# Mutating a minibinder against an integration host factor-like protein

The target is an integration host factor-like helix-two turn-helix domain-containing protein from an Actinomycetota bacterium.

Target sequence: MASAPTTRKTRELLLAEASKLRGQISEMLAEIADEKFSLDDLLNRRQDQVLAQIYVVKVLEKFSKIGKVRAREGLDALHIAHKHRFGDLNAEQANVLLREFKQ

Starting binder sequence: SIFEKMIEAFFSIVDKVEAYVNEAKKKAAHDGKEEEAEKLTSKLQKILEKNFRKFVQYIIQSDDDDD

Modelled complex:
């Protein structure tokens, strides 16, 4: 059973933490959509706490030059799961992503 | 919000799991298997925590896609 999930206070804390994470991810994705970072920049810092938790497909699709369809097709071609966490990408995966989606 | 309601639905499932775990612990105590019951409880706590984290990620990131 989760850490003291039977208490009302513990569940309220878990909900608040989940809501905070939702906001942090939304903010990071908005910054990516605003072109504040290159893909190379993001890959080099892929282990940053919030970025690390975002699905690779969600990061890629926010680039206007990529979009939802190309992100998914490219990941399929590279045999990288769409819901692979960005922070779990190894160096080889990061390199092939950069080559596939350069600029 | 829908986000909060989905998380509360997860906790409703946890309530049912907890009820079954409590019954299993009663039977284990009756049979003198308290150590096995504690290991089960610890294992289930880890499973529920992992599933909660996966569930939160899913509902946060699932979509923007058209459904």
């Amino acid at each position: 059973m989760a850490s003291a999930p039977t208490t009302r206070k513990t569940r309220e804390l878990l909900l608040a933490e989940a809501s905070k994470l939702r906001g942090q991810i939304s903010e990071m994705l908005a910054e990516i959509a605003d072109e504040k970072f290159s893909l190379d920049d993001l890959l080099n810092r892929r282990q940053d706490q919030v970025l690390a938790q975002i699905y690779v497909v969600k990061v890629l699709e926010k680039f206007s030059k990529i979009g939802k369809v190309r992100a998914r097709e490219g990941l399929d071609a590279l045999h990288i799961a769409h819901k692979h966490r960005f922070g779990d990408l190894n160096a080889e995966q990061a390199n092939v992503l950069l080559r596939e989606f350069k600029q | 919000s829908i986000f909060e309601k989905m998380i509360e639905a997860f906790f409703s499932i946890v309530d049912k799991v907890e009820a079954y775990v409590n019954e299993a612990k009663k039977k284990a105590a009756h049979d003198g298997k308290e150590e096995e019951a504690e290991k089960l409880t610890s294992k289930l706590q880890k499973i529920l925590e992992k599933n909660f984290r996966k569930f939160v990620q899913y509902i946060i990131q699932s979509d923007d896609d058209d459904d």

All structures and binding outcomes described here are computed predictions, and none has been measured.

## Step 1: D15E/I60M

What does D15E/I60M do to the starting binder? Computed binding falls sharply, so the start remains the working design. Binder Asp15 forms a salt bridge with target Arg11, while binder Ile60 nestles against target Leu21, Arg22 and Ile25. The variant cannot be placed reliably on the target. Either longer side chain might spoil a close fit, but their effects cannot be separated.

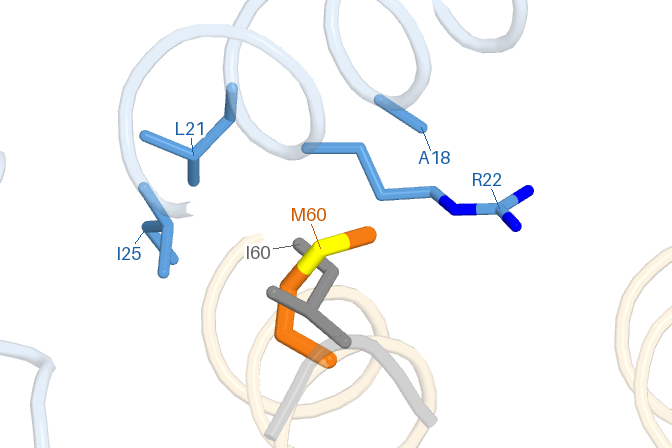
I60M beside target Ala18, Leu21, Arg22 and Ile25, with the old side chain gray, the new one orange and target residues blue. In every panel, a dashed line is a polar contact in that particular model; the discussion ignores those that don't recur across predictions.

## Step 2: D63E

Does D63E, in the binder's tail, make a difference? It is predicted to be tolerated, with no real gain, and is not kept. Asp63 has no lasting target contact, whereas the longer Glu63 forms a salt bridge with target Arg22. Binder Asp65 also pairs with target Lys58. Such pairs may be worth little on a loop where water competes for the charges.

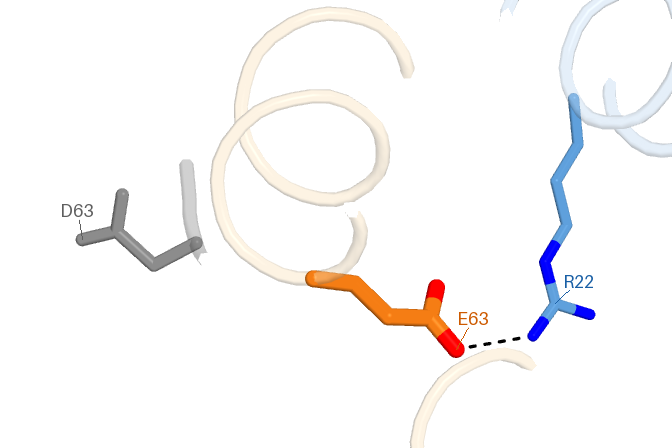
D63E beside target Arg22.

## Step 3: F3N/Y58F

How does the binder fare with F3N/Y58F? The pair is predicted to be very damaging and is dropped. Phe3, on the binder's first helix, lies against target Ala18, Ser19 and Arg22. Tyr58, on its second helix, only grazes target Tyr55 and Lys83. No reliable complex emerges for the variant. Trading a contacting ring for a small polar amide is a plausible cause, though Y58F may contribute.

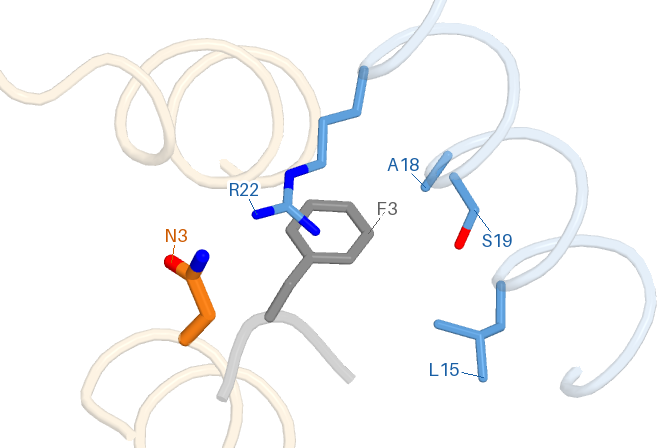
F3N, with the variant laid onto the earlier design's pose, near target Leu15, Ala18, Ser19 and Arg22.

## Step 4: L48M

What follows from L48M in the second helix? Computed binding goes up, and the mutation enters the working design. Binder Leu48 makes no consistent contact, but Met48 reaches target Thr6 and Leu14, probably helped by its longer, unbranched chain. Elsewhere, binder Asp65 no longer sits near the like charge of target Glu61.

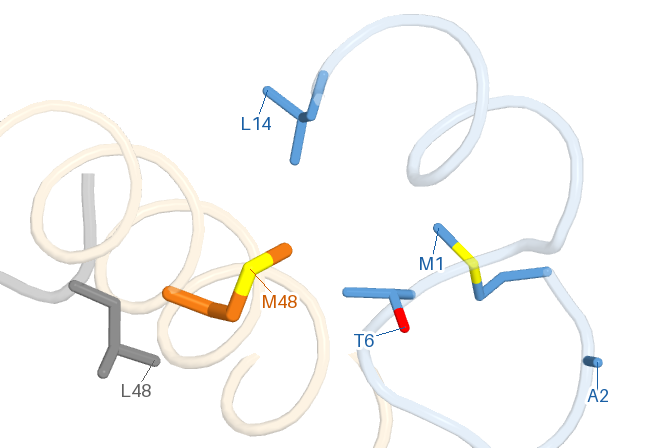
L48M with target Met1, Ala2, Thr6 and Leu14.

## Step 5: F11W/Q61N

What happens when F11W/Q61N enlarges one side chain and shortens another? The pair is predicted to be advantageous and is carried forward. Binder Phe11 rests on target Arg11, while the broader Trp11 also covers Thr6 and Leu14. Binder Asn61, like the glutamine before it, hydrogen-bonds to the backbone of target Gln53 and Tyr55 and lies against Ile54 and Tyr55.

Binder Thr41 gains contact with target Pro5 and binder Asp63 a backbone hydrogen bond with target Lys58, while binder Met48 leaves target Leu14. The wider ring, the shorter amide or both could supply the benefit.

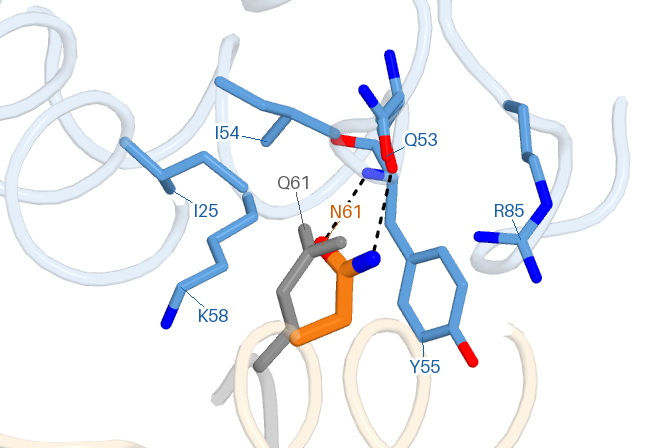
Q61N among target Ile25, Gln53, Ile54, Tyr55, Lys58 and Arg85.

## Step 6: D66N

Does removing a tail charge with D66N matter? Computed binding holds level, and the working design keeps Asp66. That aspartate has no stable partner, and Asn66 merely brushes target Ser26, Leu29 and Lys62, which suggests a position too peripheral to matter much.

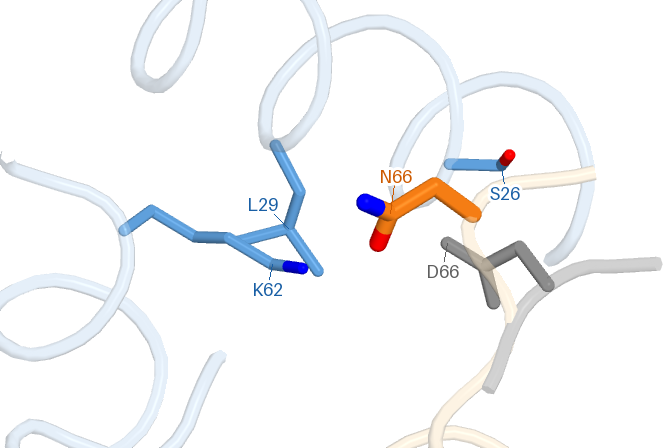
D66N near target Ser26, Leu29 and Lys62.

## Step 7: E49I/D63E

What comes of the combination E49I/D63E? Computed binding rises, and both mutations are kept. In the binder's second helix, Glu49 only skims target Thr10 and Leu14, whereas Ile49 settles against Leu14, a natural partner for a nonpolar side chain. Binder Asp63 by now has a salt bridge to target Arg22 and a backbone hydrogen bond with Lys58, and Glu63 preserves both. Binder Asn61 also gains contact with that lysine. Since D63E alone changes little in step 2, Ile49 is the likelier contributor, although the background differs.

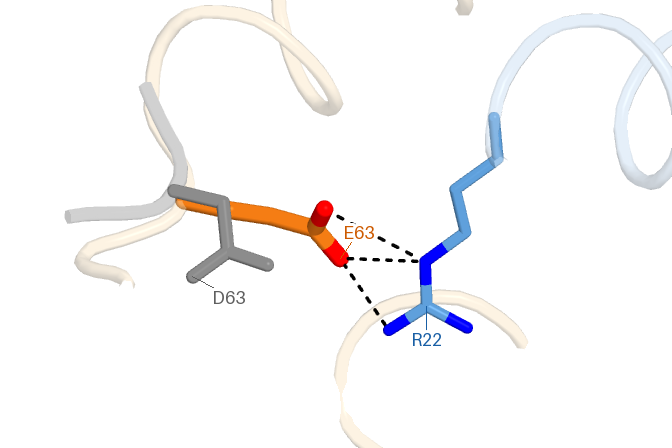
D63E next to target Arg22.

## Step 8: V56L

How much does the extra carbon of V56L count? Computed binding goes down steeply, so Val56 stays. Both side chains reach from the binder's second helix to target Ala18, and the contacts alone do not explain the loss. One possibility is that the helices approach too closely here to accommodate leucine.

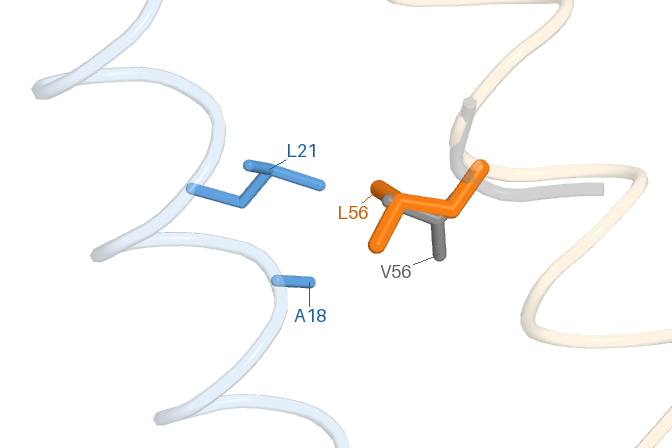
V56L facing target Ala18 and Leu21.

## Step 9: N22M/Q45K

What is the effect of N22M/Q45K, with a mutation on each helix? It is predicted to be advantageous, and both join the working design. Binder Asn22 has only glancing contact with target Met1 and Ser3, while Met22 lies along Ala2, Ser3 and Ala4. Binder Gln45 hardly reaches target Thr10, while Lys45 leans on target Pro5, presumably through its hydrocarbon stem. Binder Met48 also renews contact with target Thr6. Together, the mutations seem to give the target's N-terminal loop more surface to rest on.

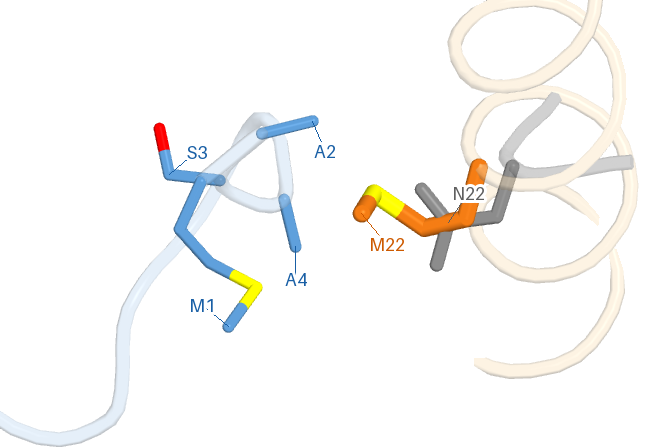
N22M alongside target Met1, Ala2, Ser3 and Ala4.

## Step 10: Y58E/D67Q

Does relocating a negative charge through Y58E/D67Q change anything? Computed binding is much the same, and neither mutation is adopted. Binder Tyr58 grazes target Tyr55, and Glu58 is just as marginal beside target Tyr55 and Arg85. Binder residue 67 finds no regular partner in either form. Both positions appear to lie outside the main interface.

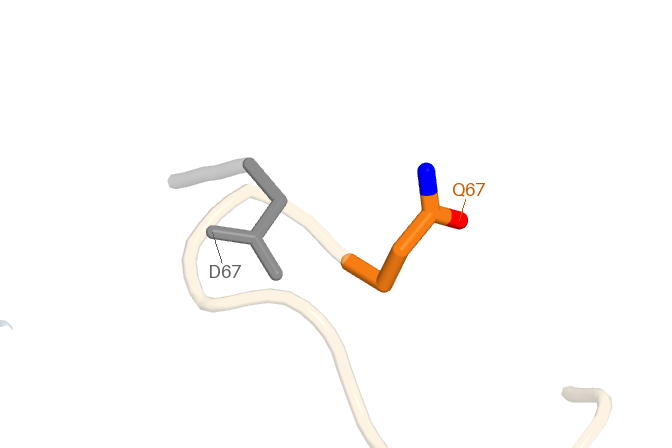
D67Q, with the old binder laid onto the new pose and no target residue close enough to draw.

## Step 11: W11S/N61V

Where does W11S/N61V take the design? Computed binding drops a long way, and the variant is discarded. It has no dependable modelled position, so only the old contacts offer clues. Serine is too small to replace binder Trp11 across target Thr6, Arg11 and Leu14. Valine lacks the amide with which binder Asn61 can hydrogen-bond to the backbone of target Gln53 and Tyr55. Either loss could be responsible.

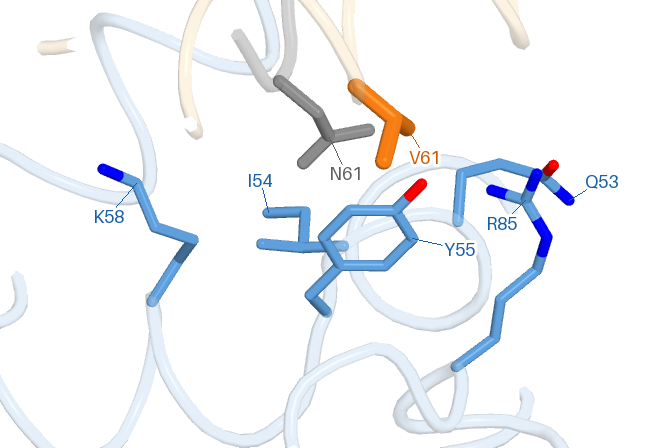
N61V with target Gln53, Ile54, Tyr55, Lys58 and Arg85.

## Step 12: F3L/M22N

How does F3L/M22N compare with the working design? It is predicted to be damaging and is set aside. Binder Leu3 still touches target Arg22 but gives up the phenylalanine's contacts with Ala18 and Ser19. Binder Asn22 loses the methionine's hold on target Ala2, Ser3 and Ala4. Reduced packing at either site may explain the decline, despite added contact between binder Glu63 and target Arg22.

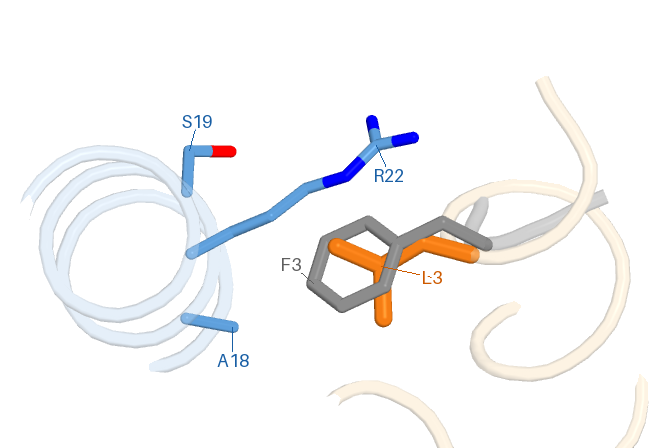
F3L beside target Ala18, Ser19 and Arg22.

## Step 13: E18R/Q57N

What results from E18R/Q57N? Computed binding goes down, and the working design is unchanged. Glu18, on the binder's first helix, touches target Pro5, hydrogen-bonds to the backbone and side chain of Thr6, and forms a salt bridge with Arg11. Arg18 rests against target Ala4 and Pro5 without those polar links, as might be expected from a charge reversal.

Binder Gln57 hydrogen-bonds to target Gln53 and Arg85; the shorter Asn57 keeps the Arg85 bond but switches to the Gln53 backbone. Binder Phe3 and Met22 also lose some packing. Neither mutation can be blamed alone.

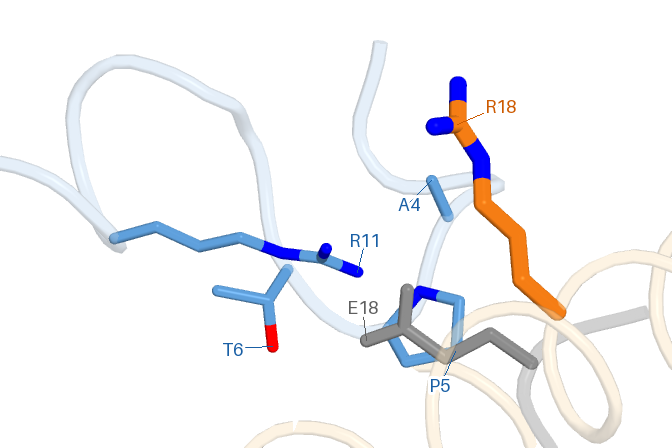
E18R near target Ala4, Pro5, Thr6 and Arg11.

## Step 14: W11Y/D15E

W11Y/D15E retains an aromatic ring and an acid, so how does it fare? The pair is predicted to be severely damaging and is rejected. Binder Tyr11 stays against target Arg11 and Leu14 and hydrogen-bonds to the backbone of Thr7 and Arg11, but loses Thr6. Binder Glu15 keeps the salt bridge to target Arg11, and binder Glu8 adds another.

However, binder Glu18 loses its hold on target Pro5 and the Thr6 backbone, and binder Phe3 leaves target Ser19. The new polar links may not repay a poorly seated target loop. D15E also features in the large loss of step 1, but neither step isolates it.

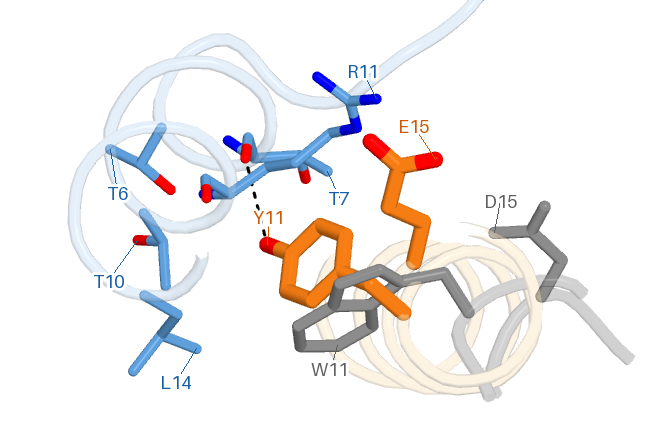
W11Y/D15E with target Thr6, Thr7, Thr10, Arg11 and Leu14.

## Step 15: D67Q

What does D67Q do by itself? Computed binding scarcely moves, and Asp67 is retained. Neither side chain engages the target consistently, so the charge of the binder's terminal side chain seems unimportant.

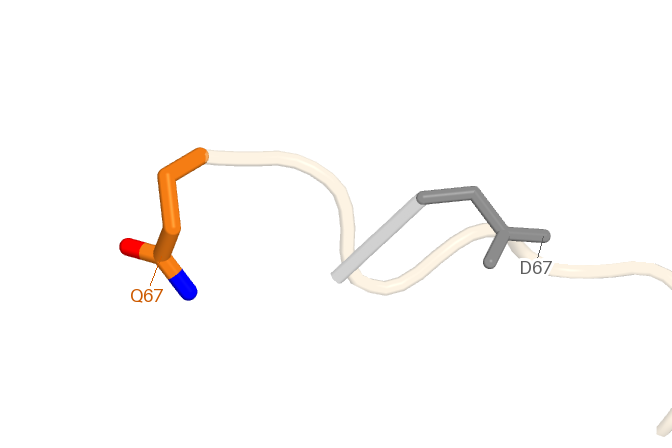
D67Q, with the old binder overlaid on the new pose and no target residue near enough to show.

## Step 16: V14F/R53I

How does the design respond to V14F/R53I? A large fall in computed binding rules the pair out. On the first helix, binder Val14 only brushes target Thr6 and Arg11, while Phe14 presses against Thr6 and Leu14. On the second, Ile53 forfeits the salt bridge from binder Arg53 to target Glu17.

Binder Trp11 loses contact with target Thr6, and binder Glu18 loses its hydrogen bonds to that residue, although some packing appears elsewhere. The new ring may displace useful neighbours, the missing charge pair may be costly, or both.

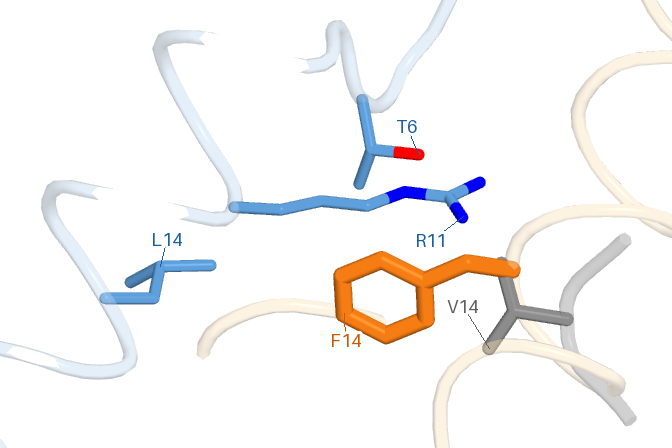
V14F beside target Thr6, Arg11 and Leu14.

## Step 17: E38A/M48T

What happens when E38A/M48T trims side chains on the second helix? The change is predicted to be tolerated without benefit and is not kept. Binder Ala38 gives up only the glutamate's faint contact with target Ala2, and binder Thr48 touches target Thr6 as methionine does. That shared contact may explain the tolerance, even though binder Val21, Met22 and Lys25 lose some contact with the target's N-terminal loop.

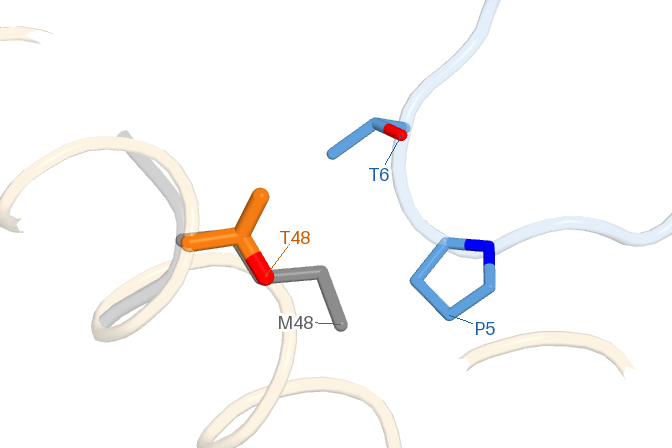
M48T near target Pro5 and Thr6.

## The design with F11W/N22M/Q45K/L48M/E49I/Q61N/D63E

The best design overall is the working design from step 9, which also carries the mutations of steps 4, 5 and 7. Its computed binding is far better than that of the start, and its interface is predicted with confidence.

Final binder sequence: SIFEKMIEAFWSIVDKVEAYVMEAKKKAAHDGKEEEAEKLTSKLKKIMIKNFRKFVQYIINSEDDDD

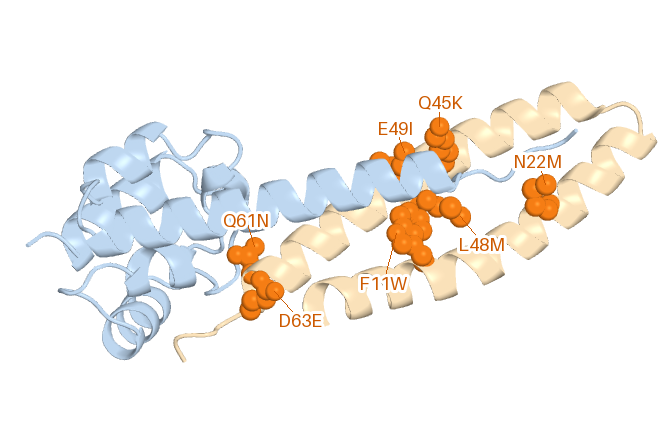
The whole final complex, with the target pale blue, the binder pale orange and side chains that differ from the start as orange spheres.

## What this target wants from a binder

Along the target helix from Arg11 to Ile25, the predictions favor a closely fitted nonpolar binder face: aromatic Phe3, Trp11 and Phe52, aliphatic Ile7, Ile49 and Ile60, and a compact Val56. Complementary charges border it, with binder Asp15 and Glu18 meeting target Arg11, and binder Arg53 meeting target Glu17.

They also favor support for the target's N-terminal loop, through packing from binder Met22, Lys45 and a methionine or threonine at 48, and through hydrogen bonds from binder Glu18. Around target Gln53 and Tyr55, the favored design offers the amides Gln57 and Asn61. Many of these preferences are inferred from contacts or paired mutations.

The predictions argue against leucine at binder position 56 and, less directly, against shrinking the rings at 3 and 11, crowding position 14, or giving up the acid at 18, the base at 53 or the amide at 61. They show little to gain at tail positions 66 and 67, or from extra salt bridges alone.